# Designing an antibody Fv against a FeoA domain

The target was a FeoA domain protein from the Terrabacteria group, a member of a family associated with bacterial ferrous iron uptake.

Target sequence: MPLSMVSEGSEVEVARITGKTETRKHLENLGFVQGAKVKVLSEVNGDLIVVVKGVRVAIGKDMANKIMI

Starting Fv: VH: EVQLVESGPALVKPTQTLTLTCSFSGFSLSTDGLGVSWIRQPPGKALEWLALIFGYDGEDYITYSSSLKTRLTISKDTSKSQVVLTMTNMDPVDTATYYCARLSHDPDRMALAFDLWGRGTLVTVSS VL: QPVLTQPPSASGTPGQRVTISCSGSSSNVRSSKVSWYQQVPGTAPKLLIYGNSYRASGVPDRFSGSKSATSASLAISGLQSEDEADYYCAAQDSSSLLVFVFGGGTKLTVL

A model of the two together, with the target as the first chain:
């Protein structure tokens, strides 16, 4: 299921990235690689605020819908 | 013209297994972000969520109410546009109207909702 | 005992504003988005509000939803006789993925 369906406060593990190669590479550069732990902190202005590799990252709905857990 | 219709027996004896079918039209469970859920309502009482089968990115997700998990099985037949619920060891307290409902993901709002409901089918469990 | 607590009943007169609360916990109402359903007696439930505050298609704008911490609220302004129904909140439970819980329901009477 996509990261966009994960409850606030949950920690999950990235299974894969869907979508085009450009999108996958962009998300991988932000730290969303297979096996990476992601903690969902909050949603602000339609963006999901998460922690990945110890860094807080804001990701939009289009990206959150492509990160499979 | 999106619809769901529940079918199954109106009367079941205690200890028997209930099998309910949800026949749906106007959508496909192969579409990402759609699922079918079963929800029941005893006469004069609250709604109770039972089970879900939900599809995303070529994978199916099946979930159950924790209190009823050992008695429930949900499955789909995509070629028939049907979802089937089986509930074992029926008891008079299981007398309820059983609804099937579509769970839909709004990707823009990152939200899930039961956006379409069947009319329900009453199942009475009596000796 | 329902996981989400709603008042068993509410009432108002035509034209008034009424609110219905949905009290949950950090594992459901706080951590996920709330949806609201209307059930007219003898009929199936119908989606009113999802994502805490978004109206479903065809729902009049006198229905509104909000959420703060572990509590959600459905507000009905300009109350009408056809609003007499049962109202249920629902949320995901963060103990497992794609697991749902409903409130106990509120019977709204229009006087």
């Amino acid at each position: 299921m996509p990261l966009s369906m994960v409850s606030e406060g949950s920690e999950v593990e990235v299974a894969r990235i869907t979508g085009k190669t450009e999108t996958r590479k962009h998300l991988e550069n932000l730290g969303f690689v297979q096996g990476a732990k992601v903690k969902v902190l909050s949603e602000v202005n339609g963006d999901l605020i998460v922690v990945v590799k110890g860094v807080r990252v804001a990701i939009g709905k289009d990206m959150a819908n492509k990160i499979m857990i | 013209e999106v619809q769901l219709v529940e079918s199954g027996p109106a009367l079941v004896k205690p200890t028997q297994t209930l099998t309910l079918t949800c026949s749906f039209s106007g959508f496909s469970l192969s579409t990402d972000g759609l699922g079918v859920s079963w929800i029941r309502q005893p006469p004069g009482k609250a709604l109770e969520w039972l089970a879900l089968i939900f599809g995303y990115d070529g994978e199916d997700y099946i979930t159950y109410s924790s209190s009823l998990k050992t008695r429930l099985t949900i499955s789909k037949d995509t070629s028939k546009s049907q979802v089937v619920l089986t509930m074992t060891n029926m008891d008079p307290v299981d007398t309820a109207t059983y609804y099937c409902a579509r769970l839909s993901h709004d990707p823009d709002r990152m939200a899930l909702a039961f956006d379409l409901w069947g009319r329900g089918t009453l199942v009475t469990v009596s000796s | 005992q329902p996981v989400l607590t709603q008042p068993p009943s509410a009432s108002g007169t035509p034209g008034q504003r009424v609110t219905i609360s949905c009290s949950g916990s950090s594992s459901n109402v706080r951590s996920s988005k709330v949806s609201w359903y209307q059930q007219v007696p003898g009929t199936a439930p119908k989606l009113l509000i999802y994502g805490n505050s978004y109206r479903a298609s065809g729902v009049p704008d006198r229905f509104s939803g909000s959420k703060s911490a572990t509590s959600a609220s459905l507000a009905i302004s300009g109350l009408q006789s056809e609003d007499e129904a049962d109202y249920y909140c629902a949320a995901q439970d963060s103990s497992s993925l794609l697991v749902f819980v409903f409130g106990g329901g509120t019977k709204l009477t229009v006087l």

The site combined the N-terminal stretch from Met1 to Glu8, Arg16, the strand residues Glu43 and Leu48, and a helix bearing Lys61 and Asn65. Binder residues are marked VH or VL, unmarked residues are the target's, and numbering is sequential along each chain.

Nothing here was made or tested; all structures and binding effects were computed. Each step was compared with the baseline, the best design up to that point.

## Step 1. VH Pro107Trp and VL Leu98Trp

Carrying VH Pro107Trp and VL Leu98Trp, the binder was predicted to interact far more weakly than the baseline. The backbone of VH Pro107 had hydrogen-bonded to Asn65, and VL Leu98 had rested against Met1. The variant could not be placed reliably, so its contacts offered no explanation.

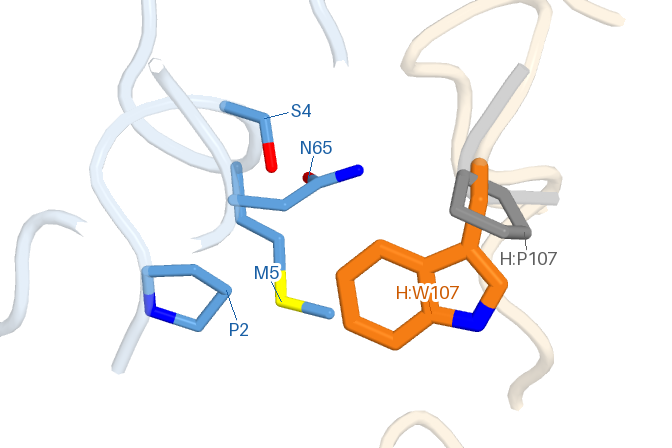
VH Pro107Trp near Pro2, Ser4, Met5 and Asn65, with the old side chain gray, the new one orange and target residues blue. These views use one predicted model apiece and draw its polar contacts as dashes; the text counts only contacts that most of the models share.

## Step 2. VH Pro107Gln and VH Met110Trp

Modeling suggested that VH Pro107Gln with VH Met110Trp loosened binding greatly. The glutamine still hydrogen-bonded to Asn65, and the tryptophan extended methionine's contacts with Ser4, Glu43 and Lys61 to Gly46, Leu48, Gly60 and Ala64. However, VH Asp108 left Lys61 and VH Leu112 left Met5, so added bulk or the loss of rigid proline may have disturbed CDR-H3.

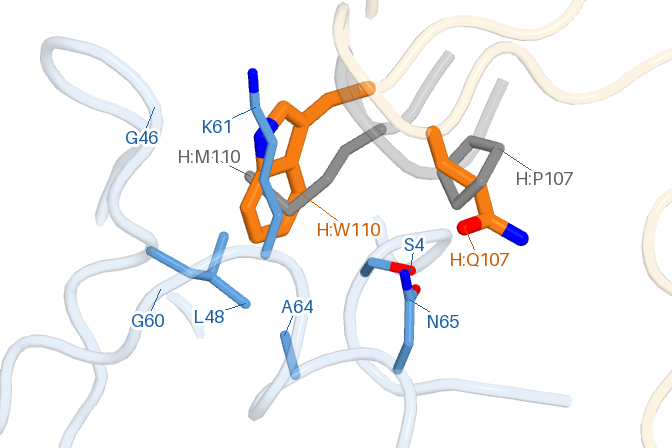
VH Met110Trp and VH Pro107Gln with Ser4, Leu48, Lys61 and Asn65.

## Step 3. VH Tyr56Trp and VH Pro107Val

VH Tyr56Trp with VH Pro107Val was a probable large impairment, by prediction. The tryptophan kept tyrosine's contacts with Pro2, Met5 and Met68 and added Asn65. The valine only grazed Lys61 and Asn65, without proline's backbone hydrogen bond, a plausible cost.

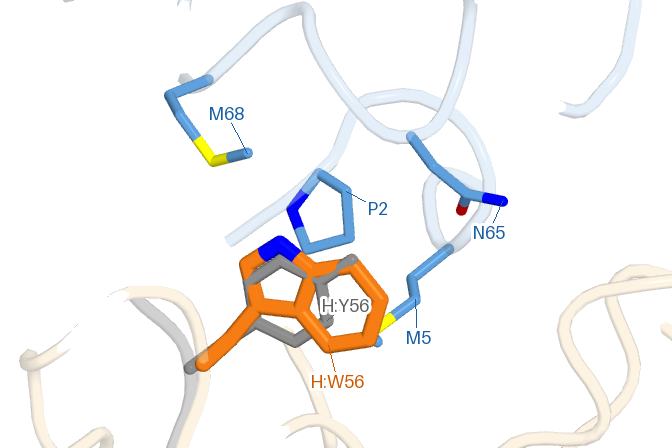
VH Tyr56Trp with Pro2, Met5, Asn65 and Met68.

## Step 4. VH Leu112His and VL Leu98Pro

What VH Leu112His and VL Leu98Pro did to predicted binding was essentially nothing. Like the leucines, histidine met Met5 and proline met Met1. VH Phe54 and VH Tyr56 also reached Met1, perhaps offsetting the approach of VH Asp108 to the like-charged Asp62. The baseline stood.

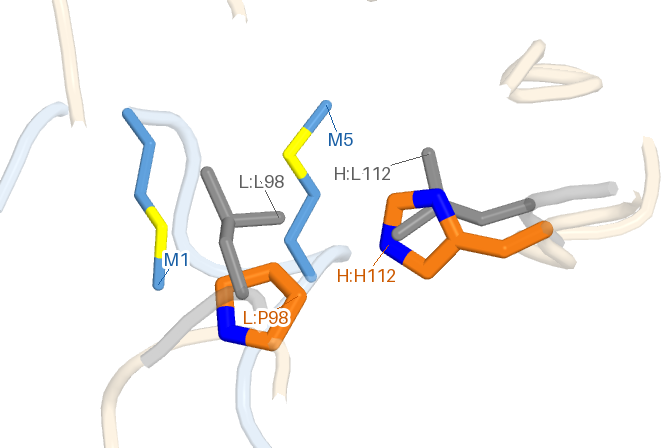
VL Leu98Pro and VH Leu112His with Met1 and Met5.

## Step 5. VH Thr31Asp and VH His105Phe

With VH Thr31Asp and VH His105Phe, the binder likely ranked above the baseline. VH position 31 made no lasting target contact before or after. In CDR-H3, phenylalanine kept histidine's contact with Met5 and added Ser4, while VH Asp57 gained Met68. A nonpolar ring suits methionine, making phenylalanine the likelier contributor, though it was not tried alone. Both replacements entered the baseline.

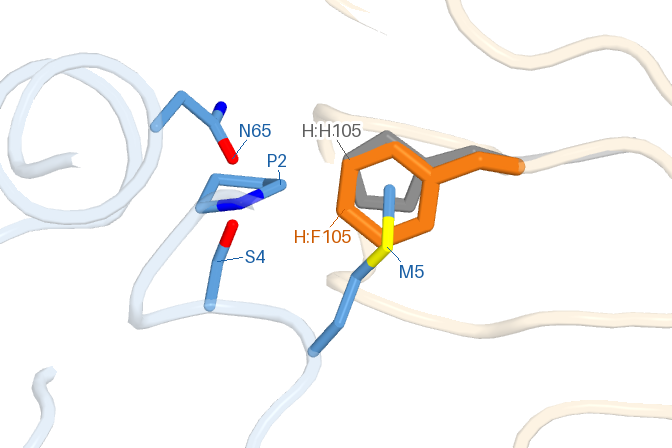
VH His105Phe with Pro2, Ser4, Met5 and Asn65.

## Step 6. VH Met110Gln and VL Leu97Ile

The variant with VH Met110Gln and VL Leu97Ile was a much weaker predicted binder than the baseline. Isoleucine preserved the Met1 contact. Glutamine hydrogen-bonded to the Gly46 backbone but gave up methionine's contacts with Glu43 and Leu48; VH Phe105 also lost Ser4, and VH Asp108 lost Lys61. A polar amide may be a poor substitute beside Leu48.

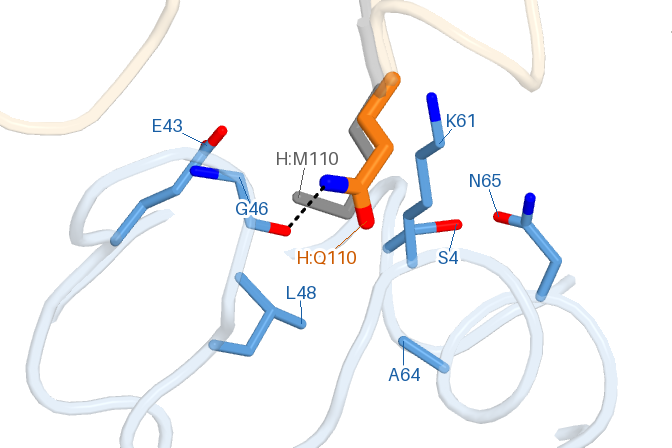
VH Met110Gln with Ser4, Glu43, Gly46, Leu48 and Lys61.

## Step 7. VH Tyr56His and VH Asp57Glu

Carrying VH Tyr56His and VH Asp57Glu, the binder formed a weaker computed interaction. Histidine still touched Pro2, Met5 and Met68 but lacked the hydrogen bond tyrosine made to the Asn65 backbone in this baseline. The longer glutamate traded aspartate's Arg16 salt bridge for a backbone hydrogen bond, and VL Gln92 lost its bond to the Met5 backbone. Any of these could have mattered.

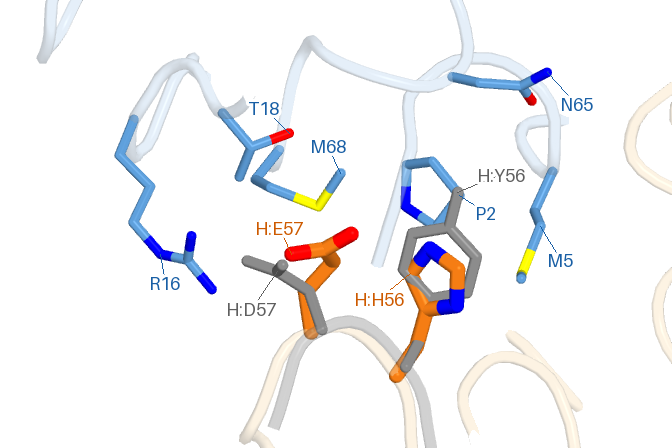
VH Tyr56His and VH Asp57Glu with Pro2, Met5, Arg16, Asn65 and Met68.

## Step 8. VH Phe54Gln and VL Ser31His

The modeled complex suggested that VH Phe54Gln with VL Ser31His loosened binding sharply. Histidine kept serine's backbone pairing with Glu8 and added another hydrogen bond to it. Glutamine still met Met5, but set a polar group where a hydrophobic ring had been, a possible penalty. Nearby, VH Tyr56 lost its Asn65 bond and VH Asp57 left Met68.

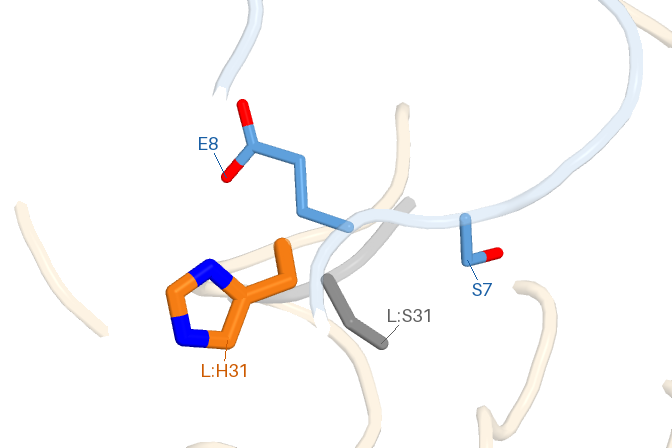
VL Ser31His with Ser7 and Glu8.

## Step 9. VH Tyr56Glu and VL Ser31Tyr

VH Tyr56Glu with VL Ser31Tyr was predicted to be a severe impairment. The new tyrosine engaged Glu8 as serine had. The glutamate touched Met1, Pro2 and Met5 but lost Met68 and Asn65, and the salt bridge from VH Glu59 to Arg16 disappeared. This nonpolar patch probably accommodated a charge poorly.

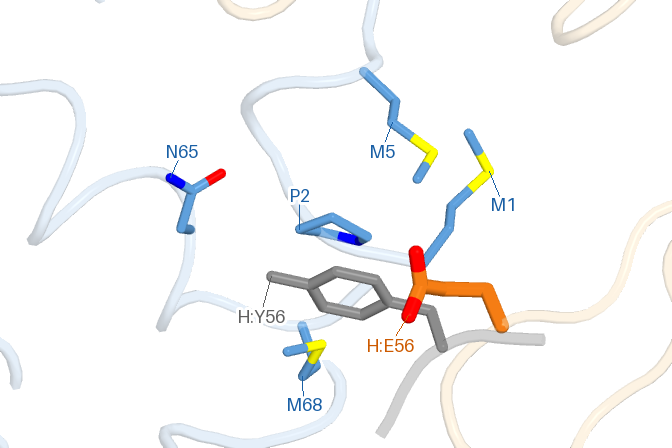
VH Tyr56Glu with Met1, Pro2, Met5, Asn65 and Met68.

## Step 10. VH Tyr61Met

VH Tyr61Met did essentially nothing to predicted binding. Methionine stayed against Met1 without tyrosine's hydrogen bond to that residue's backbone, suggesting that nonpolar contact was enough here. The baseline kept tyrosine.

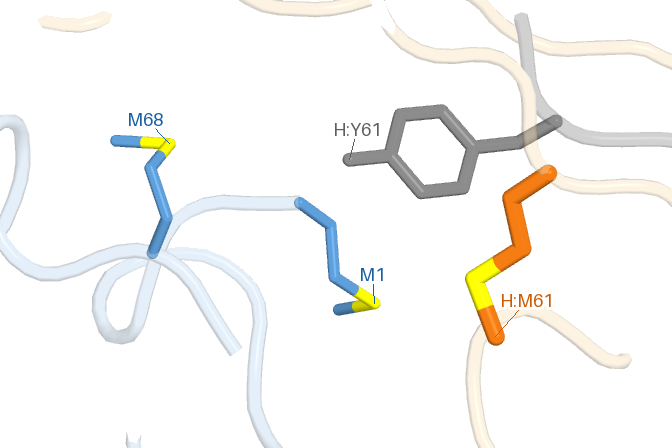
VH Tyr61Met with Met1 and Met68.

## Step 11. VH Glu59Asp and VL Arg30Gly

With VH Glu59Asp and VL Arg30Gly, the binder was expected to rank above the baseline. The shorter acid retained the Arg16 salt bridge, and glycine, like arginine, only brushed Glu8. These contacts did not explain the gain. Both replacements were carried forward.

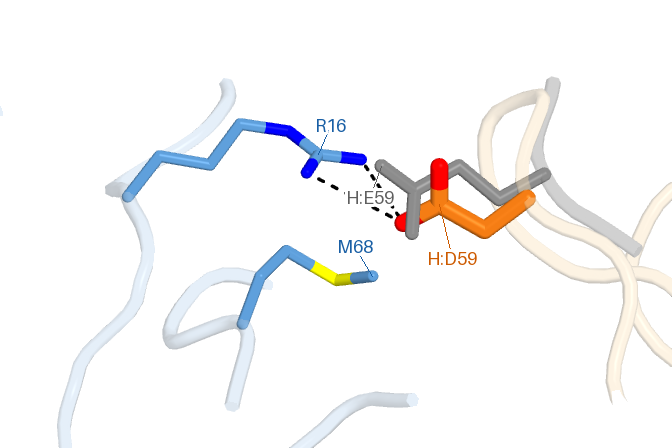
VH Glu59Asp with Arg16 and Met68.

## Step 12. VH Tyr56His and VH Asp57Gly

The variant with VH Tyr56His and VH Asp57Gly was a weaker predicted binder than the baseline. Histidine again kept the nonpolar contacts but missed Asn65. Glycine retained the backbone hydrogen bond aspartate now made to Arg16, but had no side chain for the salt bridge or Met68. As in step 7, the two positions' effects could not be separated.

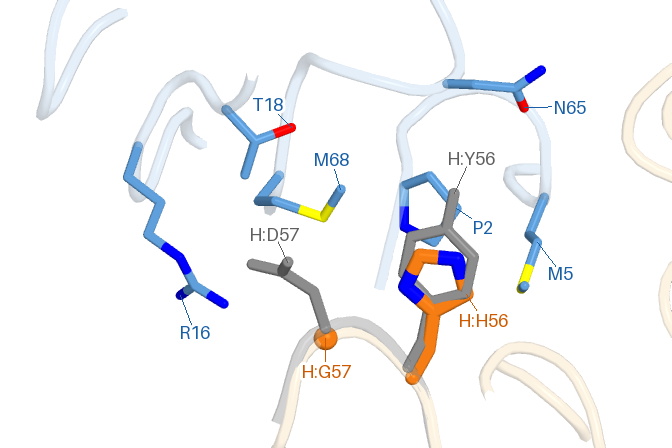
VH Tyr56His and VH Asp57Gly with Pro2, Met5, Arg16, Asn65 and Met68.

## Step 13. VH Asp59Val and VL Lys33Arg

Carrying VH Asp59Val and VL Lys33Arg, the binder had a far weaker modeled interaction. Arginine preserved lysine's salt bridge to Glu43, whereas valine abandoned Arg16 and found no steady partner. Hydrogen bonds from VH Tyr56, VH Asp57 and VL Gln92 also vanished. Removing the acid was the more likely cause.

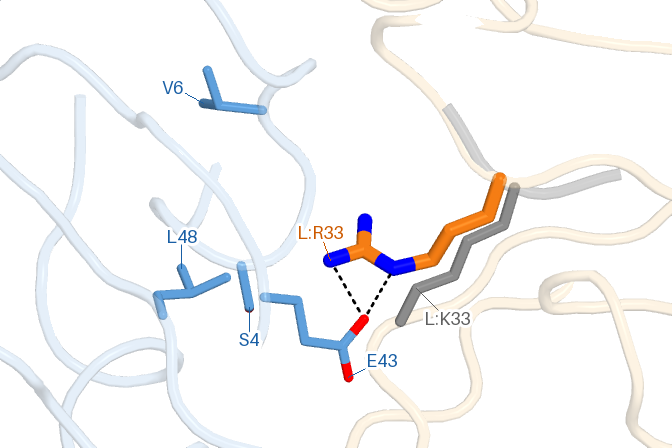
VL Lys33Arg with Ser4, Val6, Glu43 and Leu48.

## Step 14. VH Phe54Leu

Modeling suggested that VH Phe54Leu tightened binding. Leucine took over the Met5 contact, and VL Leu97 gained Val6 and Val12, although VH Tyr56 lost its Asn65 bond and VH Asp57 left Met68. The smaller, still hydrophobic side chain may have let the Fv settle differently. This became the baseline.

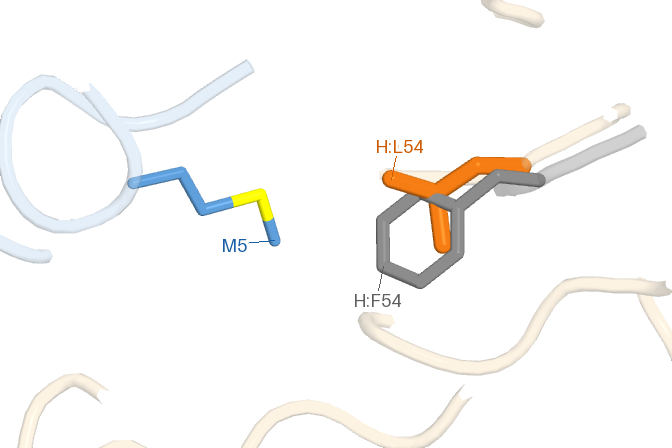
VH Phe54Leu with Met5.

## Step 15. VH Tyr61Asp and VL Leu97Pro

VH Tyr61Asp with VL Leu97Pro was a probable large impairment in the model. Aspartate hydrogen-bonded to the Met1 backbone but lacked tyrosine's nonpolar contact, and proline kept Met1 and Val12 but lost Val6. VH Leu54 and VH Tyr56 slid from Met5 to Met1. Together with step 10, this suggested that covering Met1 mattered more than hydrogen-bonding to it.

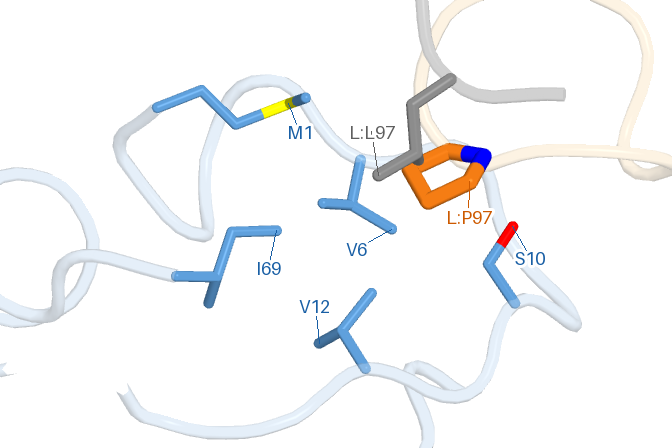
VL Leu97Pro with Met1, Val6 and Val12.

## What the predictions favor

The best design came from step 14 and combined VH Thr31Asp, VH Phe54Leu, VH Glu59Asp, VH His105Phe and VL Arg30Gly. It was predicted to bind far better than the starting Fv, with a confidently modeled interface.

Final Fv: VH: EVQLVESGPALVKPTQTLTLTCSFSGFSLSDDGLGVSWIRQPPGKALEWLALILGYDGDDYITYSSSLKTRLTISKDTSKSQVVLTMTNMDPVDTATYYCARLSFDPDRMALAFDLWGRGTLVTVSS VL: QPVLTQPPSASGTPGQRVTISCSGSSSNVGSSKVSWYQQVPGTAPKLLIYGNSYRASGVPDRFSGSKSATSASLAISGLQSEDEADYYCAAQDSSSLLVFVFGGGTKLTVL

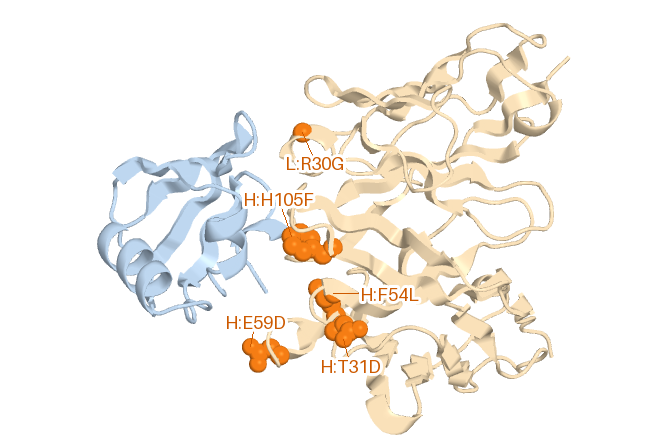
The final complex, with the target pale blue, the binder pale orange and side chains differing from the start as orange spheres.

The predictions favor nonpolar cover for the N-terminus: VH Leu54, VH Tyr56, VH Phe105 and VH Leu112 around Met5, and VH Tyr61, VL Leu97 and VL Leu98 around Met1. Methionine served equally at VH 61, as did histidine at VH 112 paired with proline at VL 98. In CDR-H3, they favor keeping VH Pro107 beside Asn65 and the flexible VH Met110 against Leu48 and Lys61. Around this core, they favor aspartates at VH 57 and VH 59 facing Arg16, VL Lys33 facing Glu43, and the small VL Ser31 pairing with the Glu8 backbone.

They disfavor polar or charged replacements at VH 54, 56, 61 and 110, tryptophan at VH 107 or 110, and removal of either acid facing Arg16. These warnings rest on paired replacements, so individual blame remains uncertain. Extra contacts or hydrogen bonds alone did not ensure better predicted binding.